The target is a DUF5659 domain-containing protein from Bacillus: MKYKDIYAKWLATELIKRGHELEKVVPNPERSKFYIFVFVNTEALIEDLVEITKAKHSLQKLVI

The starting binder is an antibody Fv: VH: QVQLVQSGAEVKKPGASVKVSCKAFGYTFLNYIIHWVRQAPGQGLEWVGWIVPMEDIKRYAQKFQGRVTMTRDTSISTAYMELSRLRSDDTAVYYCARASLQASKILDSWGQGTMVTVSS VL: DIQMTQSPSSVSASVGDRVTIACQASQYIDNRLNWYQQRPGKAPQLLIYKASNLDSGVPSRFSGSGSGTDFTLTINSLQPEDFATYYCQQSSKDPATFGGGTKLEIK

The two are predicted to dock like this:
């Protein structure tokens, strides 16, 4: 898939810090006042998502 | 009518800091990314970074990392760029420009520019 | 970083001429290429986005083409107000990078 949708602002912020390419930001059609952060889907992005979600998994679950 | 109005020209000495403002008119400030781009006298265009005002999310070009800070005040629809430890080769016109959230790197409206001169 | 190479660096042409400006990316950018016009002493203005789409209010004598790495801006029937510097810019990835510019001088 060409793009990866990120729903959490804190996660989008972390991915930007790691140098990932933000393609666009769109309104969440299912949750008003929330946004979807759309990133270019790369192997490096998926690797970072796995790392980040493993670090947070003990406290809450993330949908990936 | 979309307009980005920037603060006035600045003259600084090496080692100082400068903060340039960019006030948005005629559109919903939170729906657009603000980019900062500079142009040294007689030279081309150089990207400095961007900020997403809605979430205070930002990215800087590597050469400015550690010297530039981009902020915003959403209550007055204003973005800011601060550049510290100025050197003579920072002398340039600094532009703000907007991009829609859906087309994040297409700079569809530009401010008038702010001349920053760094000299002894 | 994606390097953008513009050619020529300057061109001199007469009113009514057709002028073509080239832009080449150092890597594949699909159609993610924008063109800006900068008149002397003024801020740049968007002309063309995504290689070939004219921005609102841009005269139809301007056109853009290309994809991948090679792009062109064409001005048909050059007018006196087209005297400016033209920049290409890739919108594929950060940092946004610009071509070195093409200065168009009217004879």
């Amino acid at each position: 898939m060409k793009y990866k949708d990120i729903y959490a602002k804190w996660l989008a912020t972390e991915l930007i810090k790691r140098g990932h390419e933000l393609e666009k930001v769109v309104p969440n059609p299912e949750r008003s006042k929330f946004y979807i952060f759309v990133f270019v889907n790369t192997e490096a992005l998926i690797e970072d998502l796995v790392e980040i979600t493993k670090a947070k998994h003990s406290l809450q679950k993330l949908v990936i | 009518q979309v307009q980005l109005v920037q603060s006035g020209a600045e003259v600084k000495k090496p080692g100082a800091s400068v903060k340039v403002s960019c006030k948005a008119f005629g559109y919903t400030f939170l729906n657009y990314i603000i980019h900062w781009v500079r142009q040294a006298p007689g030279q081309g265009l150089e990207w400095v970074g961007w900020i997403v005002p809605m979430e205070d999310i930002k990215r800087y070009a590597q050469k400015f990392q550690g010297r530039v800070t981009m902020t915003r005040d959403t209550s007055i629809s204003t973005a800011y760029m601060e550049l510290s430890r100025l050197r003579s080769d920072d002398t340039a016109v600094y532009y703000c420009a907007r991009a829609s959230l859906q087309a994040s790197k297409i700079l569809d409206s530009w401010g008038q520019g702010t001349m920053v001169t760094v000299s002894s | 970083d994606i390097q953008m190479t513009q050619s020529p660096s300057s061109v001199s042409a007469s009113v009514g001429d057709r002028v073509t400006i080239a832009c080449q990316a150092s890597q594949y950018i699909d159609n993610r290429l924008n063109w800006y016009q900068q008149r002397p002493g003024k801020a740049p203005q968007l002309l063309i986005y995504k290689a070939s789409n004219l921005d609102s209010g841009v005269p139809s004598r301007f056109s853009g083409s290309g994809s991948g790495t090679d792009f062109t801006l064409t001005i048909n029937s050059l007018q006196p107000e087209d005297f400016a510097t033209y920049y290409c810019q890739q919108s594929s990835k950060d940092p946004a990078t610009f071509g070195g510019g093409t200065k168009l001088e009217i004879k």

The site spans a helical face (Lys9, Thr13, Leu15, Ile16), a loop from Gly19 to Leu22, and strands carrying Tyr3, Glu23 to Pro27, Tyr35 and Phe37, with Lys2 alongside. Binder residues are marked VH or VL, and unmarked ones belong to the target. Numbering is sequential along each chain.

Every structure and outcome here comes from computation, not laboratory measurement. Each trial mutates the current lead, meaning the best design so far, and is judged against it.

Q: VH Val52 has no steady target contact, and VH Ser104 hydrogen-bonds to the Glu23 backbone. Does isoleucine in place of VH Val52, with glycine in place of VH Ser104, improve binding, or is it a liability?

A: It improves predicted binding, and both mutations enter the current lead. The isoleucine grazes Leu22 and Val25, the glycine makes no steady contact, and VL Asp94 stops packing against Glu21. These contacts do not readily explain the gain.

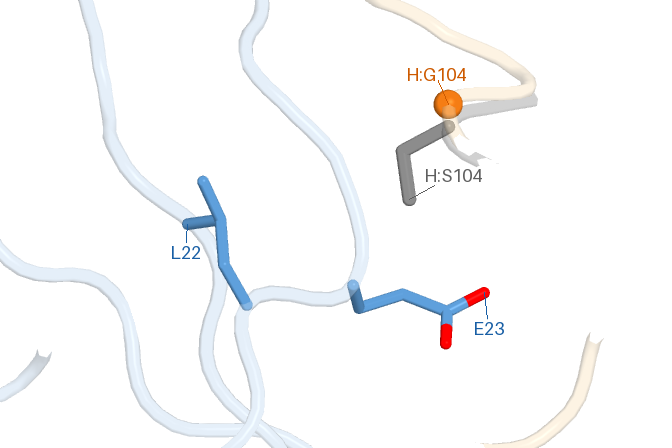
Glycine in place of VH Ser104 is shown near Leu22 and Glu23, with the old residue gray, the new one orange and the target blue. The close-ups each come from a single predicted structure, whose polar contacts are dashed; the discussion ignores those that don't recur across predictions.

Q: VH Ile57 rests against Phe37. VH Arg59 touches Ile16 and Gly19, bonds to the Ile16 and His20 backbones, and salt-bridges Glu21. Does histidine in place of VH Ile57, with tyrosine in place of VH Arg59, cost us any binding?

A: Yes, predicted binding falls sharply, and no reliable pose emerges. Losing arginine's charge and hydrogen bonds may be responsible, as may a more polar neighbour for Phe37.

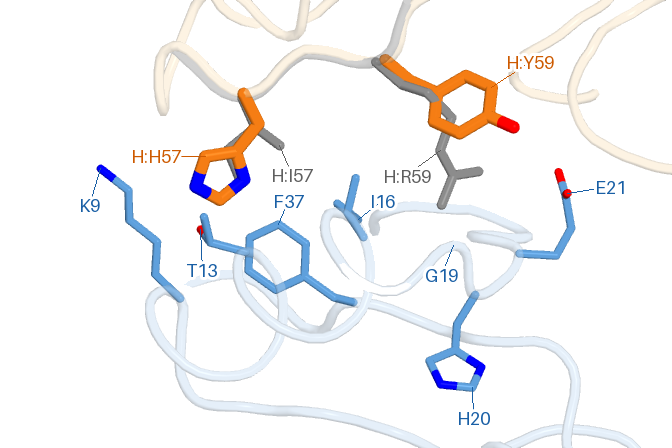
VH His57 and VH Tyr59 are overlaid on the earlier pose near Ile16, Glu21 and Phe37.

Q: VL Asp94 hydrogen-bonds through its backbone to Glu21, bringing two negative charges close. Where does glycine in place of VL Asp94 belong: stronger binder, weaker binder, or no change?

A: A much weaker binder, as modelled, with no dependable placement. Removing a like charge looks helpful, but aspartate may support the loop shape that presents this backbone.

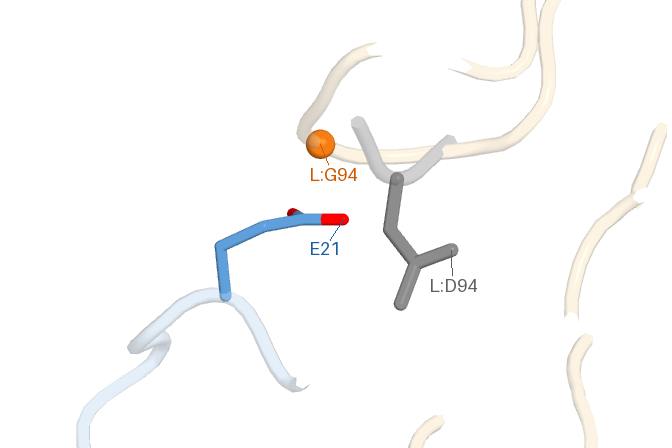
Glycine in place of VL Asp94 is shown with Glu21.

Q: VH Trp50 lies against Ile16, and VH Met54 against Tyr35. Does histidine in place of VH Trp50, with leucine in place of VH Met54, improve binding, or is it a liability?

A: It is a severe predicted liability, leaving the complex uncertain. Histidine probably covers Ile16 less well than the broad tryptophan ring, though the leucine may also contribute.

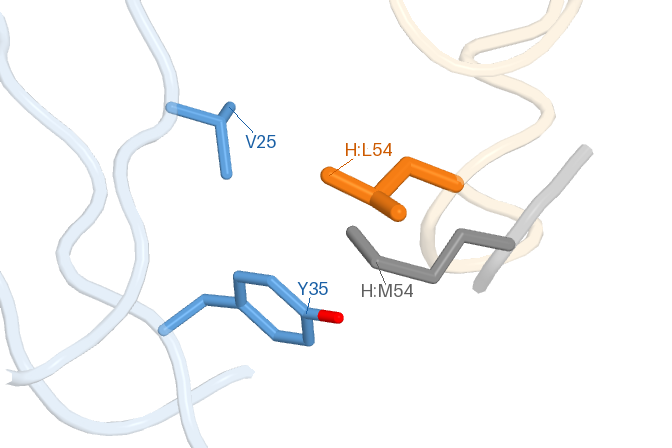
Leucine in place of VH Met54 is shown with Val25 and Tyr35.

Q: VH Lys105 salt-bridges Glu21 and bonds to the Leu22 backbone, while VH Trp50 covers Ile16. Does valine in place of VH Trp50, with leucine in place of VH Lys105, cost us anything?

A: Yes, much of the computed binding is lost, along with a trustworthy pose. A large hydrophobic surface and a charge pair disappear together, and either could matter.

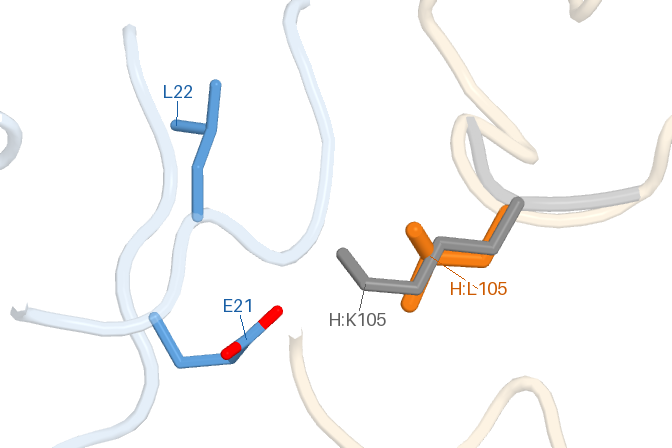
Leucine in place of VH Lys105 is overlaid on the earlier pose beside Glu21 and Leu22.

Q: VL Lys93 leans on Glu21, which also bonds to the VL Asp94 backbone. Does aspartate in place of VL Lys93, with asparagine in place of VL Asp94, give a stronger binder, a weaker binder, or no change?

A: A far weaker binder is predicted, with no settled orientation. The new acid may repel Glu21, or the loop may need its original aspartate.

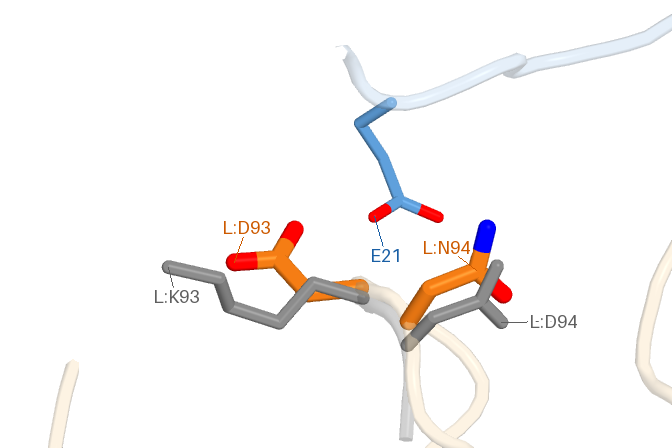
VL Asp93 and VL Asn94 are overlaid on the earlier pose beside Glu21.

Q: VH Lys105 holds Glu21 and the Leu22 backbone, whereas VL Asp30 only brushes Lys2. Does methionine in place of VH Lys105, with glycine in place of VL Asp30, help binding or hurt it?

A: It hurts predicted binding badly, and the binder cannot be placed reliably. The lost salt bridge is a plausible cause, but this pair alone cannot establish that.

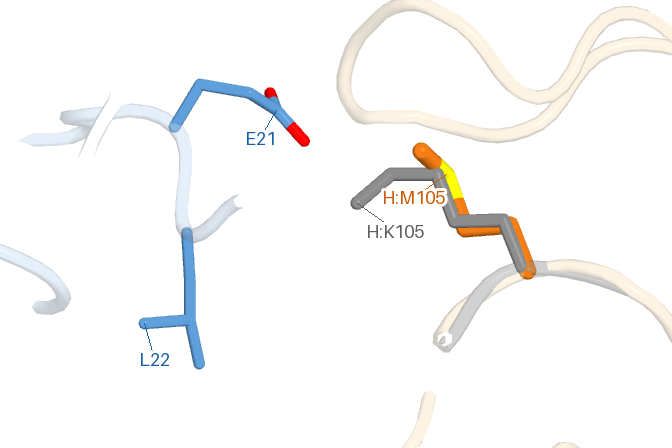
Methionine in place of VH Lys105 is overlaid on the earlier pose near Glu21 and Leu22.

Q: VL Asp94 uses its main chain to bond to Glu21. Does serine in place of VL Asp94 cost us any binding?

A: Yes, the modelled loss is large, with no convincing pose. Serine fares like glycine, suggesting that a small polar side chain is not enough to stand in for aspartate.

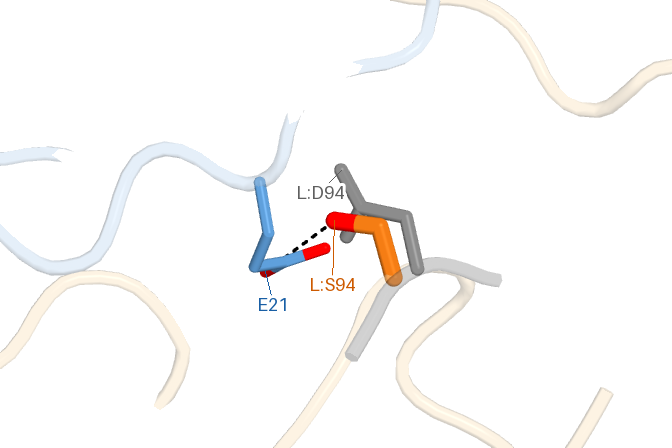
Serine in place of VL Asp94 is shown with Glu21.

Q: VH Ile52 skims Leu22 and Val25, and VH Met54 meets Tyr35. Which bin fits methionine in place of VH Ile52, with leucine in place of VH Met54: stronger, weaker, or unchanged?

A: Far weaker by prediction, with the binding mode unresolved. Both positions stay hydrophobic, so shape is the likelier problem. VH Leu54 now features in two poor variants, but neither isolates it.

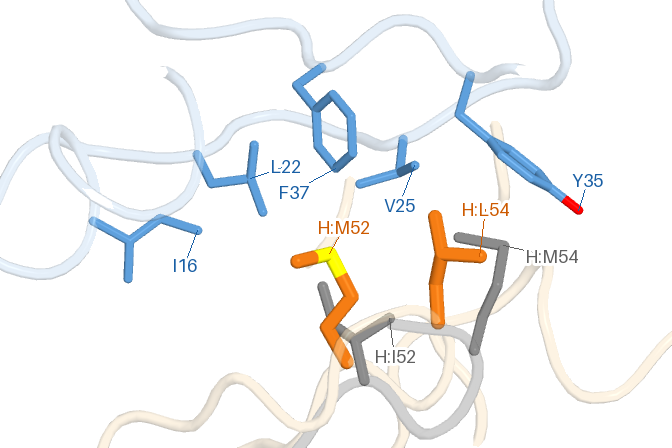
VH Met52 and VH Leu54 are shown near Leu22, Val25 and Tyr35.

Q: VL Arg32 bonds to Tyr3 and salt-bridges Glu23, close to the like charge of Lys2. VL Asp94 bonds to Glu21. Does glutamine in place of VL Arg32, with asparagine in place of VL Asp94, improve binding, or is it a liability?

A: It is a major computed liability and yields no credible complex. Any relief from repulsion seems outweighed by losing the Glu23 salt bridge, the aspartate, or both.

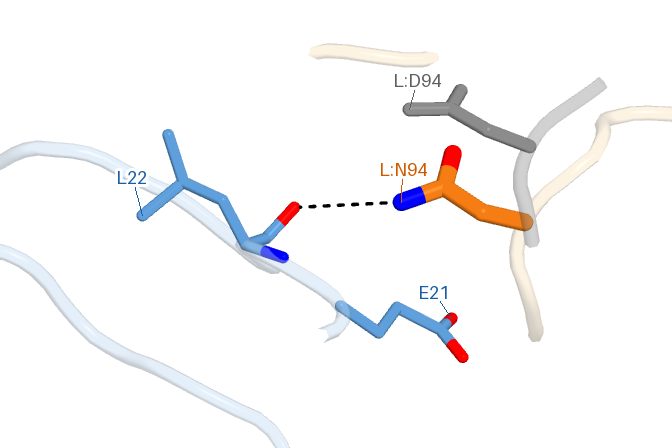
Asparagine in place of VL Asp94 is shown with Glu21 and Leu22.

Q: VH Lys105 engages Glu21 and the Leu22 backbone. Does methionine in place of VH Lys105, on its own, cost us anything?

A: Yes, predicted binding drops steeply and the pose becomes unreliable, even with VL Asp30 intact. Methionine has similar reach but lacks the charged amine, which points to lysine's polar contacts as the important feature.

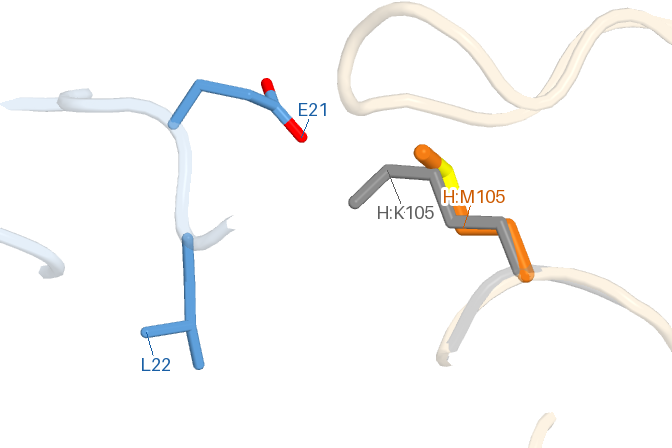
VH Met105 is overlaid on the earlier pose beside Glu21 and Leu22.

Q: VH Arg59 grips the stretch from Ile16 to Glu21, and VL Asp94 also bonds to Glu21. Is the binder stronger, weaker, or unchanged with glutamate in place of VH Arg59 and lysine in place of VL Asp94?

A: It is predicted to be much weaker, with no clear docking. Net charge is preserved, so the placement of charges and hydrogen-bond donors probably matters more than the total.

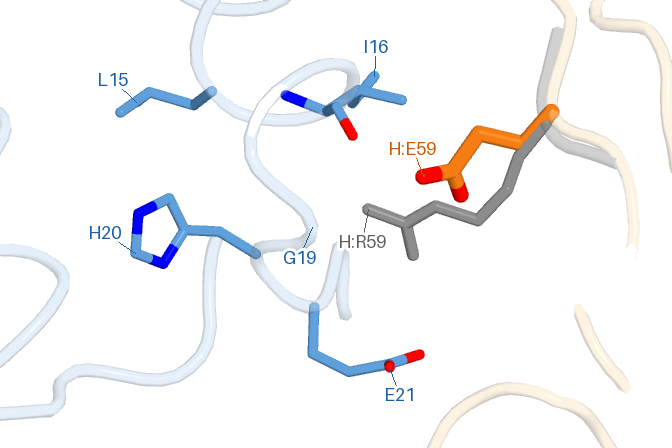
Glutamate in place of VH Arg59 is overlaid on the earlier pose near Ile16, Gly19, His20 and Glu21.

Q: VH Glu55 meets Lys9 through packing, a salt bridge and a backbone hydrogen bond, while VH Arg59 holds the Ile16 to Glu21 stretch. Does tryptophan in place of VH Glu55, with glutamine in place of VH Arg59, improve binding or impair it?

A: It greatly impairs modelled binding, and no firm pose remains. Removing two salt bridges while adding a bulky ring offers several possible causes.

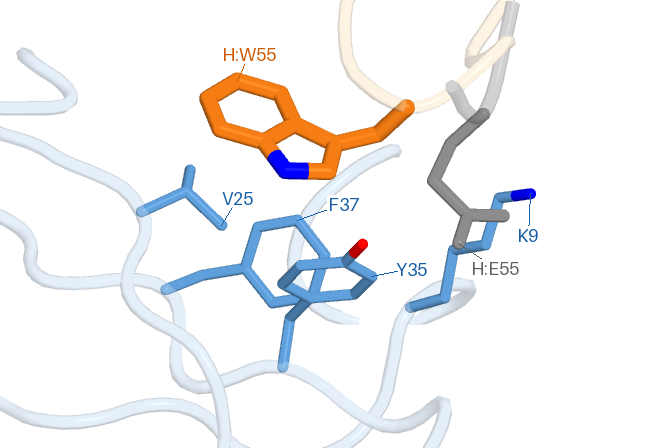
Tryptophan in place of VH Glu55 is shown with Lys9, Val25, Tyr35 and Phe37.

Q: VH Ile57 touches Phe37, and VH Gly104 has no lasting contact. Does leucine in place of VH Ile57, with isoleucine in place of VH Gly104, cost us any binding?

A: No, it brings a large predicted gain, and both mutations join the current lead. VH Leu57 reaches Thr13 and Ile16 as well as Phe37, and VH Ile104 settles against Leu22 and Glu23. VH Trp50 also regains packing with Leu22, and VL Asp94 with Glu21. Fuller burial of hydrophobic surface is the likely reason, though neither mutation can take sole credit.

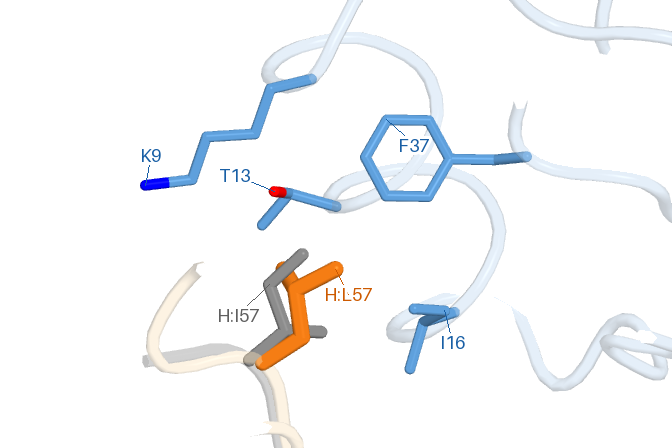
Leucine in place of VH Ile57 is shown with Lys9, Thr13, Ile16 and Phe37.

Q: VH Trp50 now covers Ile16 and Leu22, and VH Gln102 bonds to the Val25 backbone. Where does isoleucine in place of VH Trp50, with phenylalanine in place of VH Gln102, belong: stronger, weaker, or unchanged?

A: Far weaker, as computed, with no dependable structure for the complex. Isoleucine may leave the hydrophobic patch underfilled, and phenylalanine's side chain cannot supply the hydrogen bond.

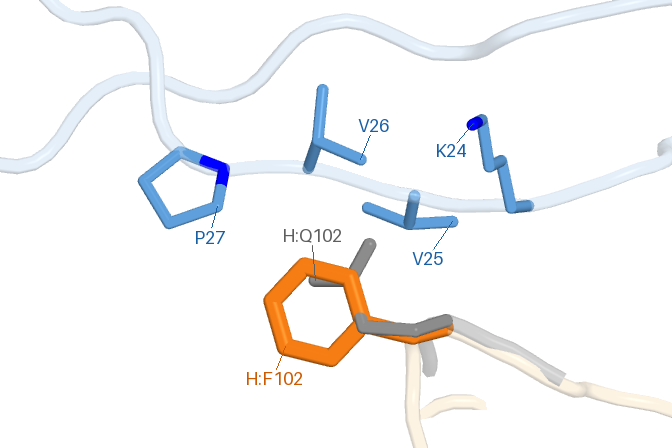
Phenylalanine in place of VH Gln102 is shown with Lys24 to Pro27.

Q: VL Asp94 now both packs against Glu21 and bonds to it. Does phenylalanine in place of VL Asp94 improve binding, or is it a liability?

A: It is a predicted liability. Phenylalanine keeps both contacts and removes the like charge, but VH Arg59 loses its bond to the Ile16 backbone. Aspartate may again be supporting the local geometry. The penalty is milder than with glycine or serine, although the current lead has changed too.

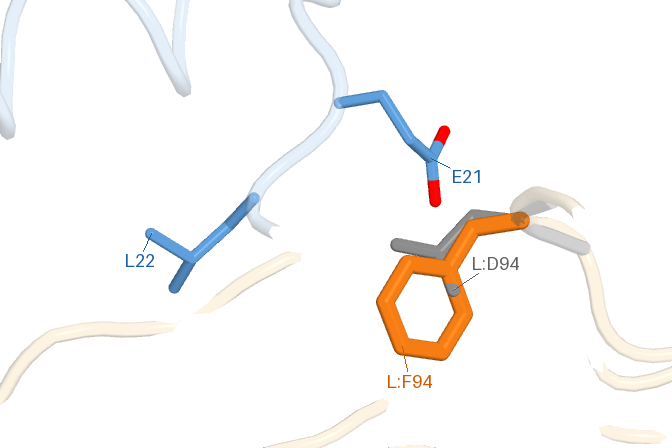
Phenylalanine in place of VL Asp94 is shown with Glu21 and Leu22.

Q: VH Met54 rests on Tyr35. Does valine in place of VH Met54 cost us anything?

A: No, it gains predicted binding and is carried into the current lead. Valine keeps the Tyr35 contact, and VH Glu55 now packs there too. A compact, beta-branched side chain may seat this loop better than the longer methionine or leucine.

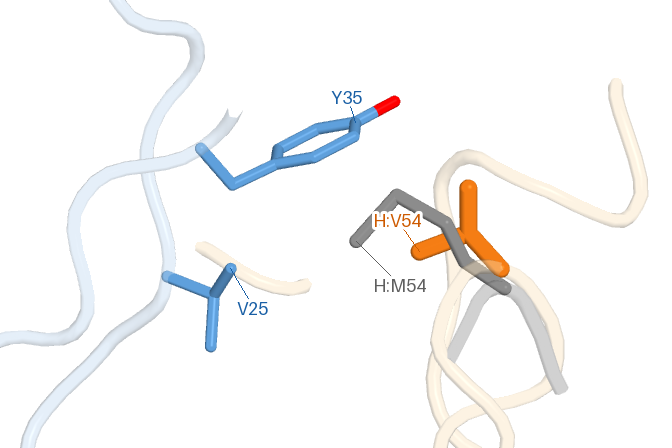
Valine in place of VH Met54 is shown with Val25 and Tyr35.

Q: VH Glu55 salt-bridges and hydrogen-bonds to Lys9 while packing against it, Tyr35 and Phe37. VL Lys93 only grazes Glu21. Does glutamine in place of VH Glu55, with histidine in place of VL Lys93, give a stronger binder, a weaker binder, or no change?

A: A weaker binder is predicted. Glutamine keeps the packing and backbone bond but loses the salt bridge, and histidine lies against Glu21. VH Leu57 gains contact with Lys9, while VH Arg59 trades its bond to the Ile16 backbone for one to Gly19. The missing charge pair is a plausible cause, though it is not isolated.

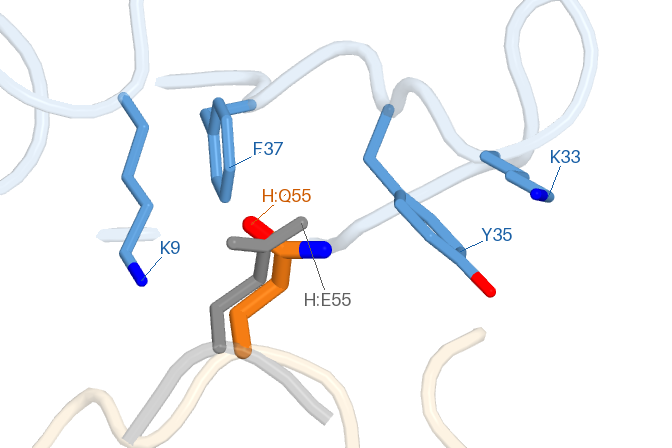
Glutamine in place of VH Glu55 is shown with Lys9, Lys33, Tyr35 and Phe37.

The best design overall carries VH Ile52, VH Val54, VH Leu57 and VH Ile104, with VL unchanged. It has a confidently modelled interface and is predicted to bind far better than the start.

Its sequence is: VH: QVQLVQSGAEVKKPGASVKVSCKAFGYTFLNYIIHWVRQAPGQGLEWVGWIIPVEDLKRYAQKFQGRVTMTRDTSISTAYMELSRLRSDDTAVYYCARASLQAIKILDSWGQGTMVTVSS VL: DIQMTQSPSSVSASVGDRVTIACQASQYIDNRLNWYQQRPGKAPQLLIYKASNLDSGVPSRFSGSGSGTDFTLTINSLQPEDFATYYCQQSSKDPATFGGGTKLEIK

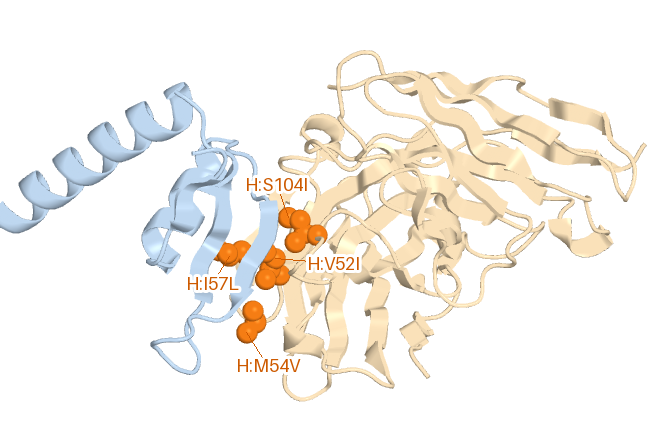
The whole final complex shows the target in pale blue and the binder in pale orange, with side chains that differ from the start as orange spheres.

Against this target, the predictions favor close hydrophobic packing: a broad aromatic VH Trp50 over Ile16 and Leu22, aliphatic VH Leu57 against Thr13, Ile16 and Phe37, VH Ile104 against Leu22 and Glu23, and compact VH Val54 on Tyr35. VH Leu101 adds packing and a backbone-to-backbone bond with Val25, though no trial varies it.

Around that patch they favor specifically placed charges: VH Lys105 for Glu21, VH Glu55 for Lys9, VL Arg32 for Glu23 and Tyr3, and VH Arg59 for the Ile16 and His20 backbones. Of these, only VH Lys105 is tested alone. Support for the others, as for VH Trp50, VH Leu57 and VH Ile104, comes from paired mutations.

The predictions argue against shrinking VH Trp50, neutralizing or reversing those charges, and replacing VL Asp94. That aspartate looks mismatched beside Glu21, yet every variant tried without it is expected to bind less well.